Side-chain recognition between a minibinder and cystatin-A3

Cystatin-A3, from Dictyostelium discoideum, belongs to the cystatin family of cysteine protease inhibitors.

Target sequence: MTGGISPHPINATPEIQEITNTVKEQLEKKLGTNYSIFQAISYKKQLVNGMNYFIKVKTDNGYDHIRVYEAFKGTPNLVSVQQHKSLEDDITYF

Starting sequence of the 63-residue minibinder: DFNMLRAVEQFSGLDSESDRKRFAAKIYDSYIESIKDSKYHEPYKNLNKEEFVEHLAWLLEKL

Here is the predicted structure of the unmutated complex.
């Protein structure tokens, strides 16, 4: 059913930023924090029975990688997060 | 074995809505069978053939 994660990061687009914004509050609640900076930098995607996005996000405290799932006719949902990343860290499957 | 990426790629190569509907109908049973035991895919189990065409088109736009 699934494709592999795309091998090369794609620069964030307005659409990806919108998806990132949609899950911002979910991440803030999960981590117990509030972000003033929450900017998508780049991402990789994976076709499943829907779409997984692995997004590098610049935050107040550095960089996080977030995994987001978007279902057909669904709202994007936060799946998982990797904190304490750098700008240079590659986006990997998680 | 059903492969969604391959299905979307084949779907994209079809010139008409009629051909896309016919293709989707041809693979529909295989698709439903492929997801029947997955909790992850629960919302898709009730997808009808017309909605499956829309699903394929949506995935194509995301690629």
């Amino acid at each position: 059913m699934t494709g592999g994660i795309s091998p090369h990061p794609i620069n964030a687009t307005p659409e990806i930023q919108e998806i990132t914004n949609t899950v911002k509050e979910q991440l803030e609640k999960k981590l117990g924090t509030n972000y003033s900076i929450f900017q998508a930098i780049s991402y990789k995607k994976q076709l499943v029975n829907g779409m997984n996005y692995f997004i590098k996000v610049k935050t107040d405290n550095g960089y996080d990688h977030i995994r987001v799932y978007e279902a057909f006719k669904g709202t994007p949902n936060l799946v998982s997060v990797q904190q304490h990343k750098s700008l240079e860290d590659d986006i990997t499957y998680f | 074995d059903f492969n969604m990426l391959r299905a979307v790629e084949q779907f994209s190569g079809l010139d008409s809505e009629s051909d896309r509907k016919r293709f989707a109908a041809k693979i529909y049973d295989s698709y439903i069978e492929s997801i029947k035991d997955s909790k992850y895919h629960e919302p898709y189990k009730n997808l009808n053939k017309e909605e499956f065409v829309e699903h394929l088109a949506w995935l194509l736009e995301k690629l």

The site on the target comprises two loops, Val48 to Gly50 and Ala71 to Lys73, and adjoining strands that carry Leu47, Met51, Tyr69 and Glu70, together with the amino terminus and the helical residue Glu15. All structures and outcomes here are a model's predictions, not laboratory measurements. Each step edits the best design so far, called the reference, which is initially the starting sequence.

The first step combines Asn3Asp and Asp15Glu, at binder loop positions with no steady target contact. As long as both are included, the binder is predicted to underperform the reference. Neither new residue engages the target, although binder Tyr31, Tyr40 and Tyr44 lose packing while other contacts appear. How the edits cause this is unclear, and both are dropped.

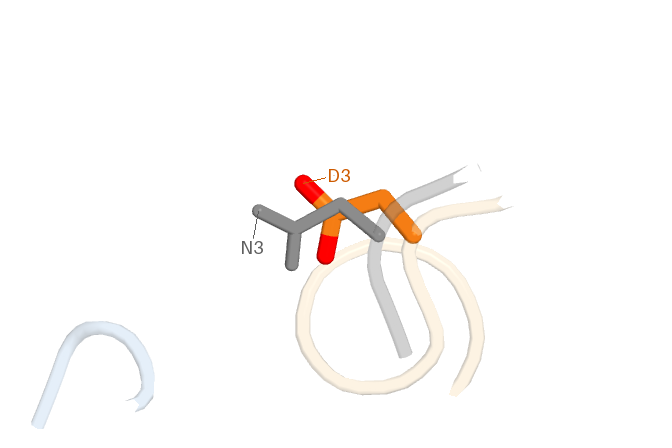
Asn3Asp, with the old side chain gray and the new one orange; target residues, blue in close-ups, are too distant to be drawn here. Throughout, dashed lines are the polar contacts of just the one model drawn; some don't hold up in repeat predictions, and the text doesn't count them.

Gly13Lys adds a side chain in the binder's first helix, where glycine makes no lasting target contact. With this edit, the model suggests, the binder may well bind much as before. The lysine also stays clear of the target, probably facing solvent, and the reference stands.

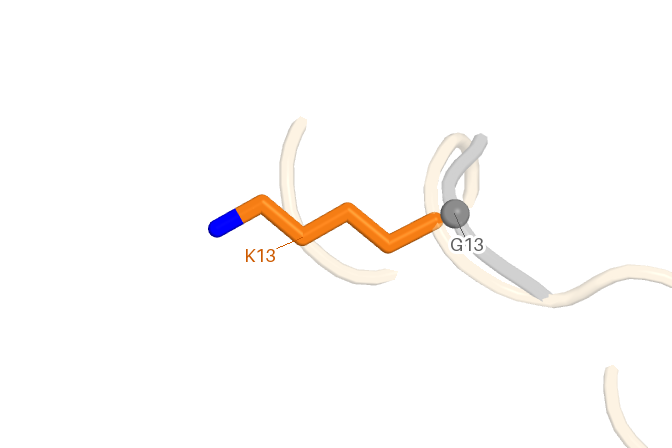
Gly13Lys, with no target residue near enough to draw.

Leu59Phe enlarges a residue of the third helix that rests against target Leu47 and Gly50. When introduced into this binder, it severely impairs predicted binding. The model finds no reliable arrangement of the complex. A likely reading is that leucine fits closely against the target backbone, leaving too little room for a rigid ring. Leucine stays.

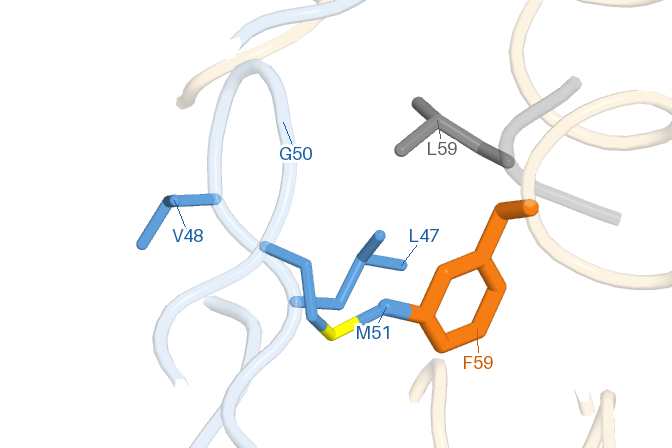
Leu59Phe beside target Leu47, Val48, Gly50 and Met51.

The next step pairs Asn46Asp, in a loop away from the target, with His55Met in the third helix, where histidine hydrogen-bonds to target Asn49 and touches Phe72. As long as the pair is included, the binder is expected to outbind the reference by a wide margin. Asp46 makes no steady contact, while Met55 lies against both Asn49 and Phe72. Binder Tyr40 also gains contact with Asn49, and binder Tyr44 loses its hydrogen bond to target Tyr69. A flexible, nonpolar methionine plausibly fills the space between the target loops better than histidine, though neither edit is tested alone. Both enter the reference.

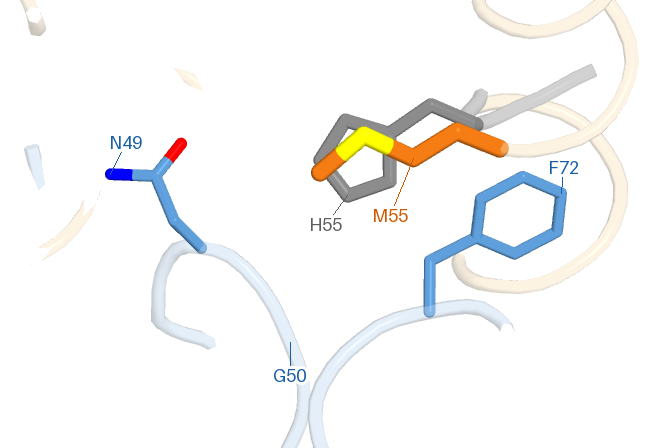
His55Met with target Asn49, Gly50 and Phe72.

Asn3Ser shortens a binder loop residue that now grazes target Met1. With serine here, predicted binding may well remain as it is. The contact stays marginal, which suggests that these small polar groups contribute little, and the edit is not kept.

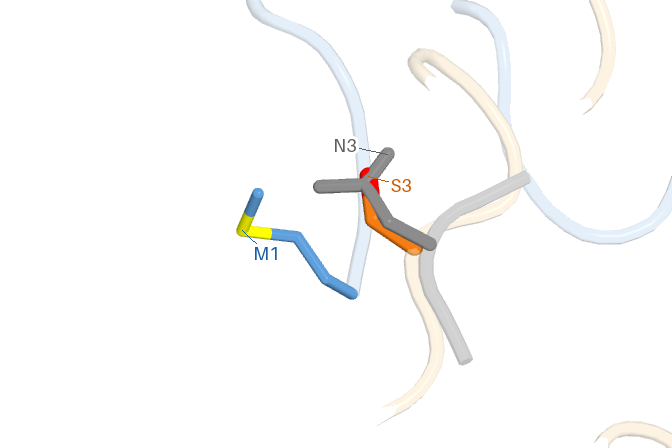
Asn3Ser near target Met1.

Tyr31Gln and Tyr40Arg replace two binder rings. Tyr31, in the second helix, touches and hydrogen-bonds to target Asn49, while Tyr40, in the following loop, spans target Asn49 and Tyr69. Introduced together, the edits greatly weaken modelled binding. Gln31 has no steady contact, and Arg40 meets target Met1 and forms a backbone hydrogen bond with Asn49. Binder Tyr44 loses its bonds to the backbone of both target loops. The rings may work as a mutually supporting cluster, but the cost cannot be divided between the edits. Both are discarded.

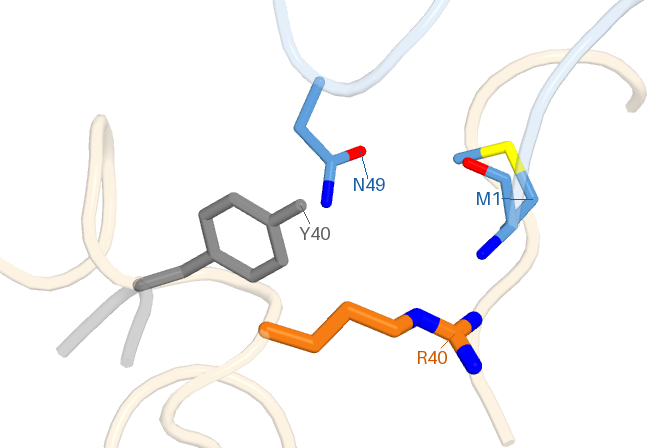
Tyr40Arg with target Met1 and Asn49, the old binder superimposed on the new pose.

Phe2His alters a residue that only brushes target Met1, and Trp58Arg alters a third-helix residue covering target Gly50, Glu70, Ala71 and Phe72. As long as these are present, the binder is predicted to fall far short of the reference. No dependable pose emerges, and the pair is dropped. Loss of the indole is the likelier cause, since a slender, charged arginine is a poor substitute for a broad ring lying across both loops.

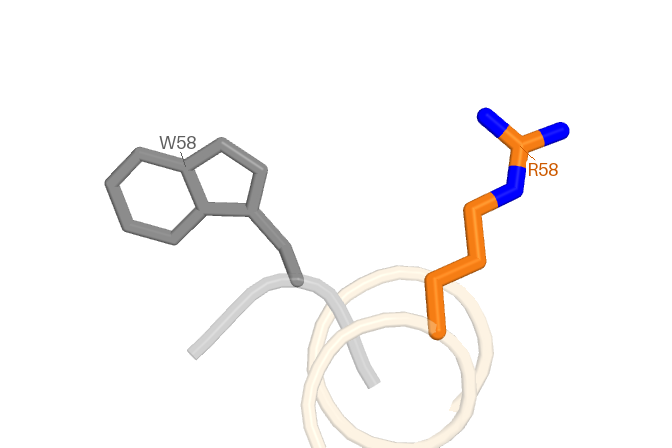
Trp58Arg, with the old binder laid onto the new pose and no target residue within drawing range.

Met55Trp and Trp58Asp together move the tryptophan about one helical turn, to the position touching target Asn49 and Phe72, and put a carboxylate at the one covering Gly50 and Glu70 to Phe72. With these edits, the binder may well bind far less avidly, according to the model. The complex is too uncertain for contacts to be assigned. Aspartate would be costly to bury near target Glu70, and the relocated ring may crowd the loops. The reference is unchanged.

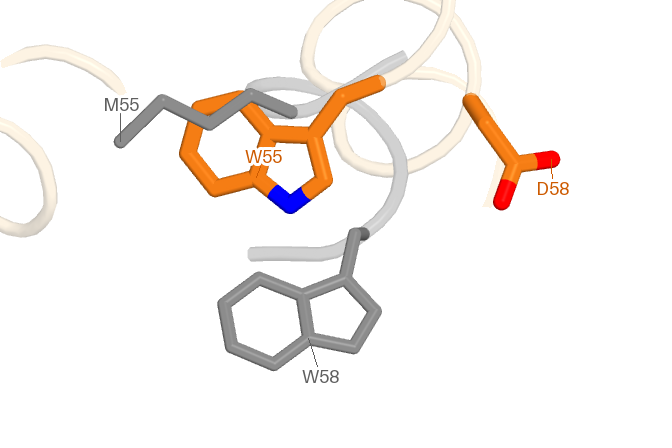
Trp58Asp and Met55Trp, with the old binder overlaid on the new pose and no target residue close enough to show.

Asn3Ser returns alongside Glu54Ile. Binder Asn3 skims target Met1, while Glu54, in the third helix, leans on target Phe72 and forms a salt bridge with Lys73. When introduced into this binder, the pair sharply impairs predicted binding. The model cannot place the binder with confidence, and neither edit is kept. Because Asn3Ser alone is about neutral, suspicion falls on isoleucine, though its shape and the loss of charge are not distinguished here.

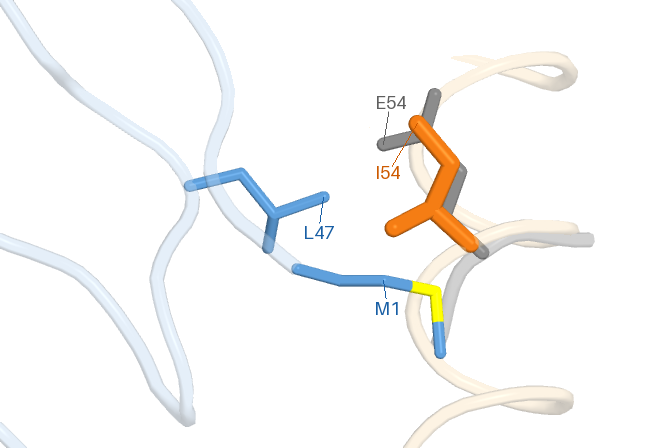
Glu54Ile with target Met1 and Leu47, the old binder laid onto the new pose.

Tyr40Phe removes a hydroxyl from the ring touching target Asn49 and Tyr69, and Phe52Tyr adds one to a third-helix residue outside the interface. As long as both are included, computed binding lies far below that of the reference. Phe40 retains Tyr69, but it and binder Met55 lose Asn49, which binder His41 now contacts. Tyr52 remains off the target. The missing hydroxyl may help organize the surroundings of Asn49, or the added one may disturb the binder's own packing. Both edits are set aside.

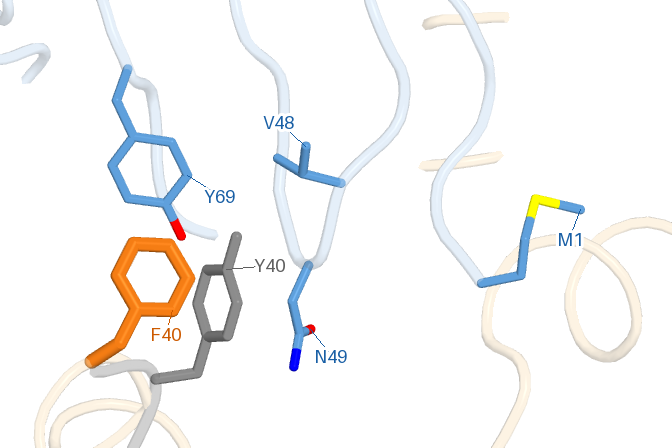
Tyr40Phe among target Met1, Val48, Asn49 and Tyr69.

Glu9Leu changes a first-helix residue without steady target contact, and Pro43Leu a loop residue that just reaches target Ala71. With the two edits, the binder is expected to bind much less avidly. No trustworthy pose remains, so contacts cannot explain the loss, and the reference stands.

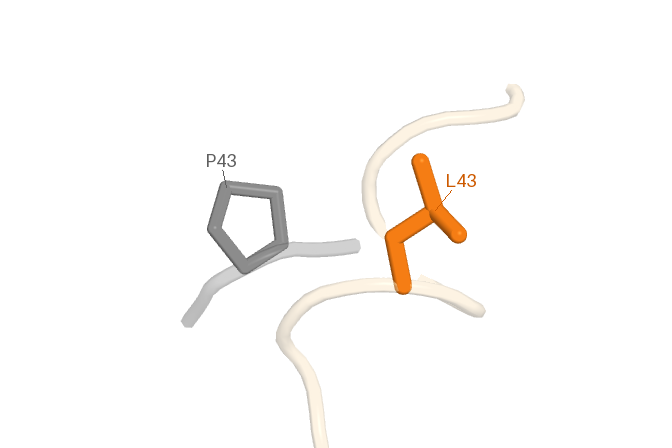
Pro43Leu, with the old binder superimposed on the new pose and no target residue near enough to draw.

Glu33Ser, at a second-helix position off the interface, comes with Pro43Ile, replacing the same proline at the edge of target Ala71. When introduced into this binder, they improve predicted binding. Ser33 stays away from the target, whereas Ile43 settles against target Tyr69; binder Leu5 loses contact with target Leu47. Hydrocarbon against an aromatic ring is a plausible gain, but removing the proline or changing position 33 could also matter. Both edits are carried forward.

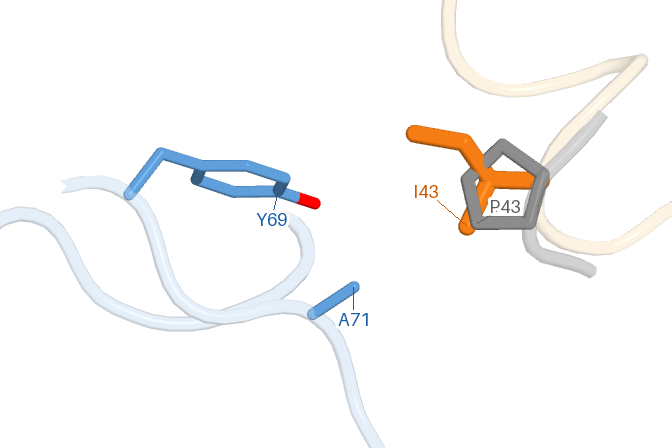
Pro43Ile beside target Tyr69 and Ala71.

Tyr31Phe removes the hydroxyl from a residue hydrogen-bonded to target Asn49, and Ile43Lys replaces the side chain lying on target Tyr69. As long as these are included, the binder is predicted to track the reference closely. Phe31 scarcely reaches Asn49, and Lys43 rests on target Ala71. Binder Leu5 and Val8 gain contact with target Leu47, and binder Tyr44 bonds to Tyr69, perhaps offsetting the losses. The edits are not adopted.

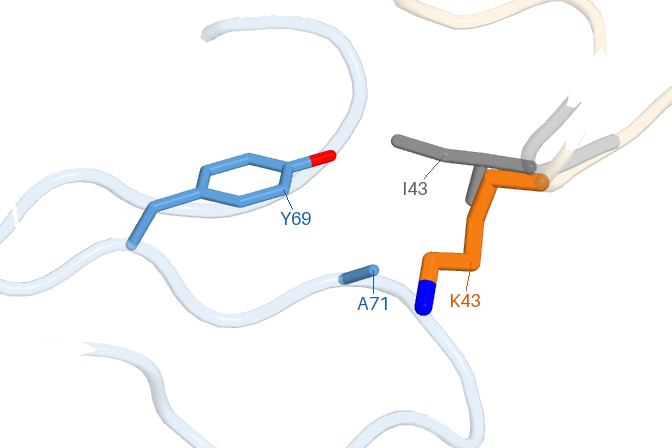
Ile43Lys with target Tyr69 and Ala71.

Tyr31Trp, made alone, enlarges the binder ring that touches and hydrogen-bonds to target Asn49. With this edit, the prediction is that the binder may well bind more avidly. Trp31 keeps a hydrogen bond to Asn49, presumably through its indole nitrogen, without the former packing, and binder Tyr44 regains its bond to target Tyr69. Better hydrogen-bond geometry may account for the gain. Trp31 joins the reference.

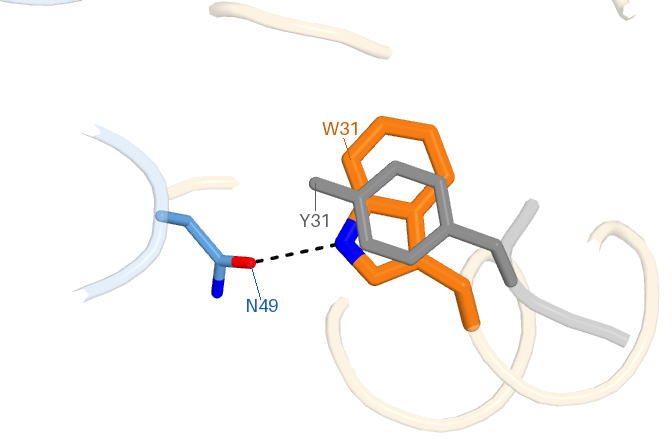
Tyr31Trp beside target Asn49.

Glu54Val replaces the glutamate that contacts target Phe72 and pairs with Lys73. When introduced into this binder, it has no appreciable effect on predicted binding. Valine keeps the Phe72 contact and gives up the salt bridge, which therefore seems dispensable. The earlier result with isoleucine may reflect its extra bulk or the different reference. Glutamate is retained.

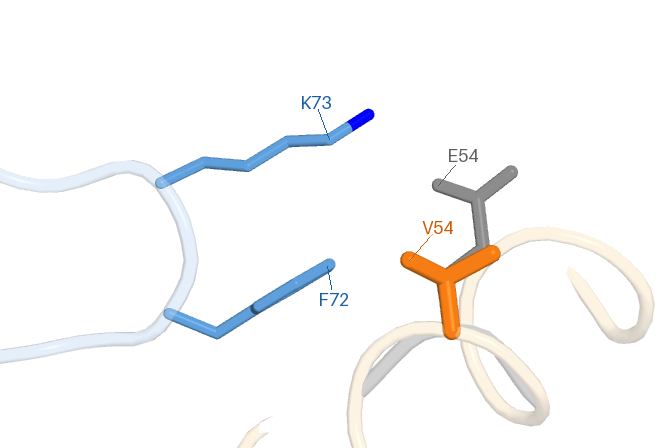
Glu54Val with target Phe72 and Lys73.

Met55Ile and Lys62His both alter the third helix. Met55 lies on target Asn49 and Phe72, while Lys62 forms salt bridges with target Glu15 and Glu70, touches Met51 and makes a backbone hydrogen bond with Lys45. As long as both edits are present, the binder is expected to trail the reference badly. Ile55 touches Phe72 and Lys73 but leaves Asn49. His62 hydrogen-bonds to Glu15 and keeps the backbone bond, but loses the salt bridges and Met51. A branched isoleucine and a shorter, mostly neutral histidine probably lack the reach of the originals, and either could be responsible. Both are dropped.

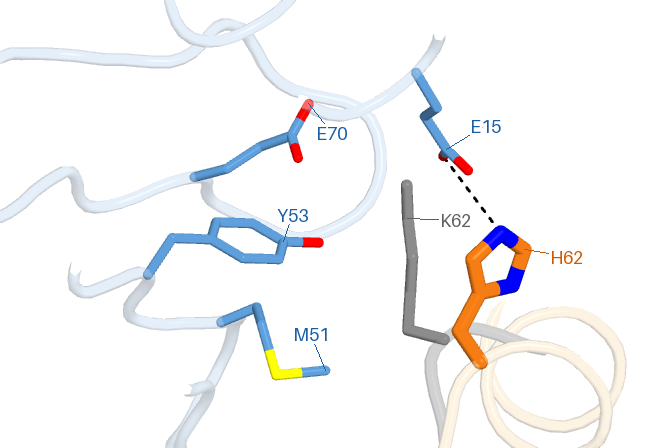
Lys62His among target Glu15, Met51, Tyr53 and Glu70.

Lys39Asp reverses a positive charge in the binder loop near target Arg67, and Ile43Leu reshapes the residue on target Tyr69. With these edits, modelled binding may well be just as before. Leu43 keeps the Tyr69 contact, and Asp39 ends the pairing of like charges without finding a steady partner, suggesting that the repulsion costs little. Leucine's acceptance here also points toward Glu9Leu in the earlier loss, although the backgrounds differ. The reference is unchanged.

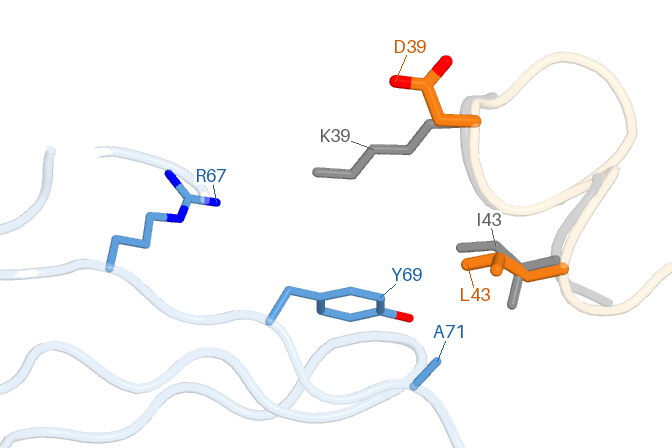
Ile43Leu and Lys39Asp with target Arg67, Tyr69 and Ala71.

The best design overall carries Tyr31Trp, Glu33Ser, Pro43Ile, Asn46Asp and His55Met. Its interface is modelled with confidence, and it is predicted to bind far better than the starting design.

Final sequence: DFNMLRAVEQFSGLDSESDRKRFAAKIYDSWISSIKDSKYHEIYKDLNKEEFVEMLAWLLEKL

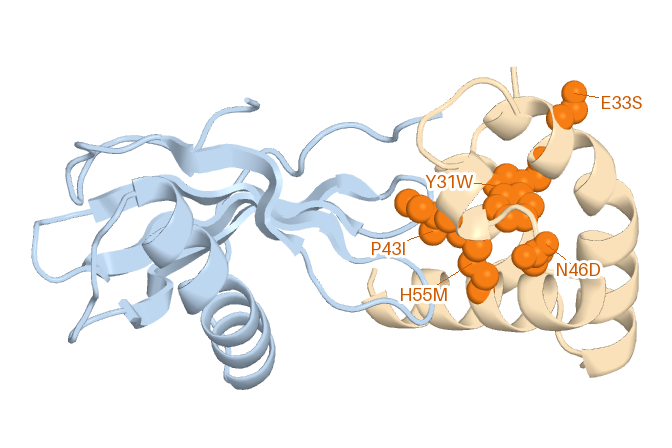
The final complex, with the target pale blue, the binder pale orange and side chains that differ from the start as orange spheres.

The predictions favor a binder that surrounds target Asn49 and Phe72 with aromatic and flexible nonpolar side chains. On the binder, Met55 touches both residues, Trp58 covers both loops, and Tyr44 hydrogen-bonds to their backbones. Tyr40 links target Asn49 to Tyr69, and tryptophan is preferred to tyrosine at binder position 31, the only gain traced to a single edit. Beside this cluster, the predictions favor leucine at binder position 59 against target Leu47 and Gly50, and probably a long cation at position 62 between target Glu15 and Glu70.

The rim appears more permissive: binder position 43 accepts isoleucine, leucine or lysine in suitable company, and position 54 accepts glutamate or valine. The clearest thing to avoid is phenylalanine at binder position 59, followed by isoleucine at 54. On the less direct evidence of paired edits, the predictions also disfavor a charge in place of Trp58, replacement of Tyr40, and giving up Met55 and Lys62 together.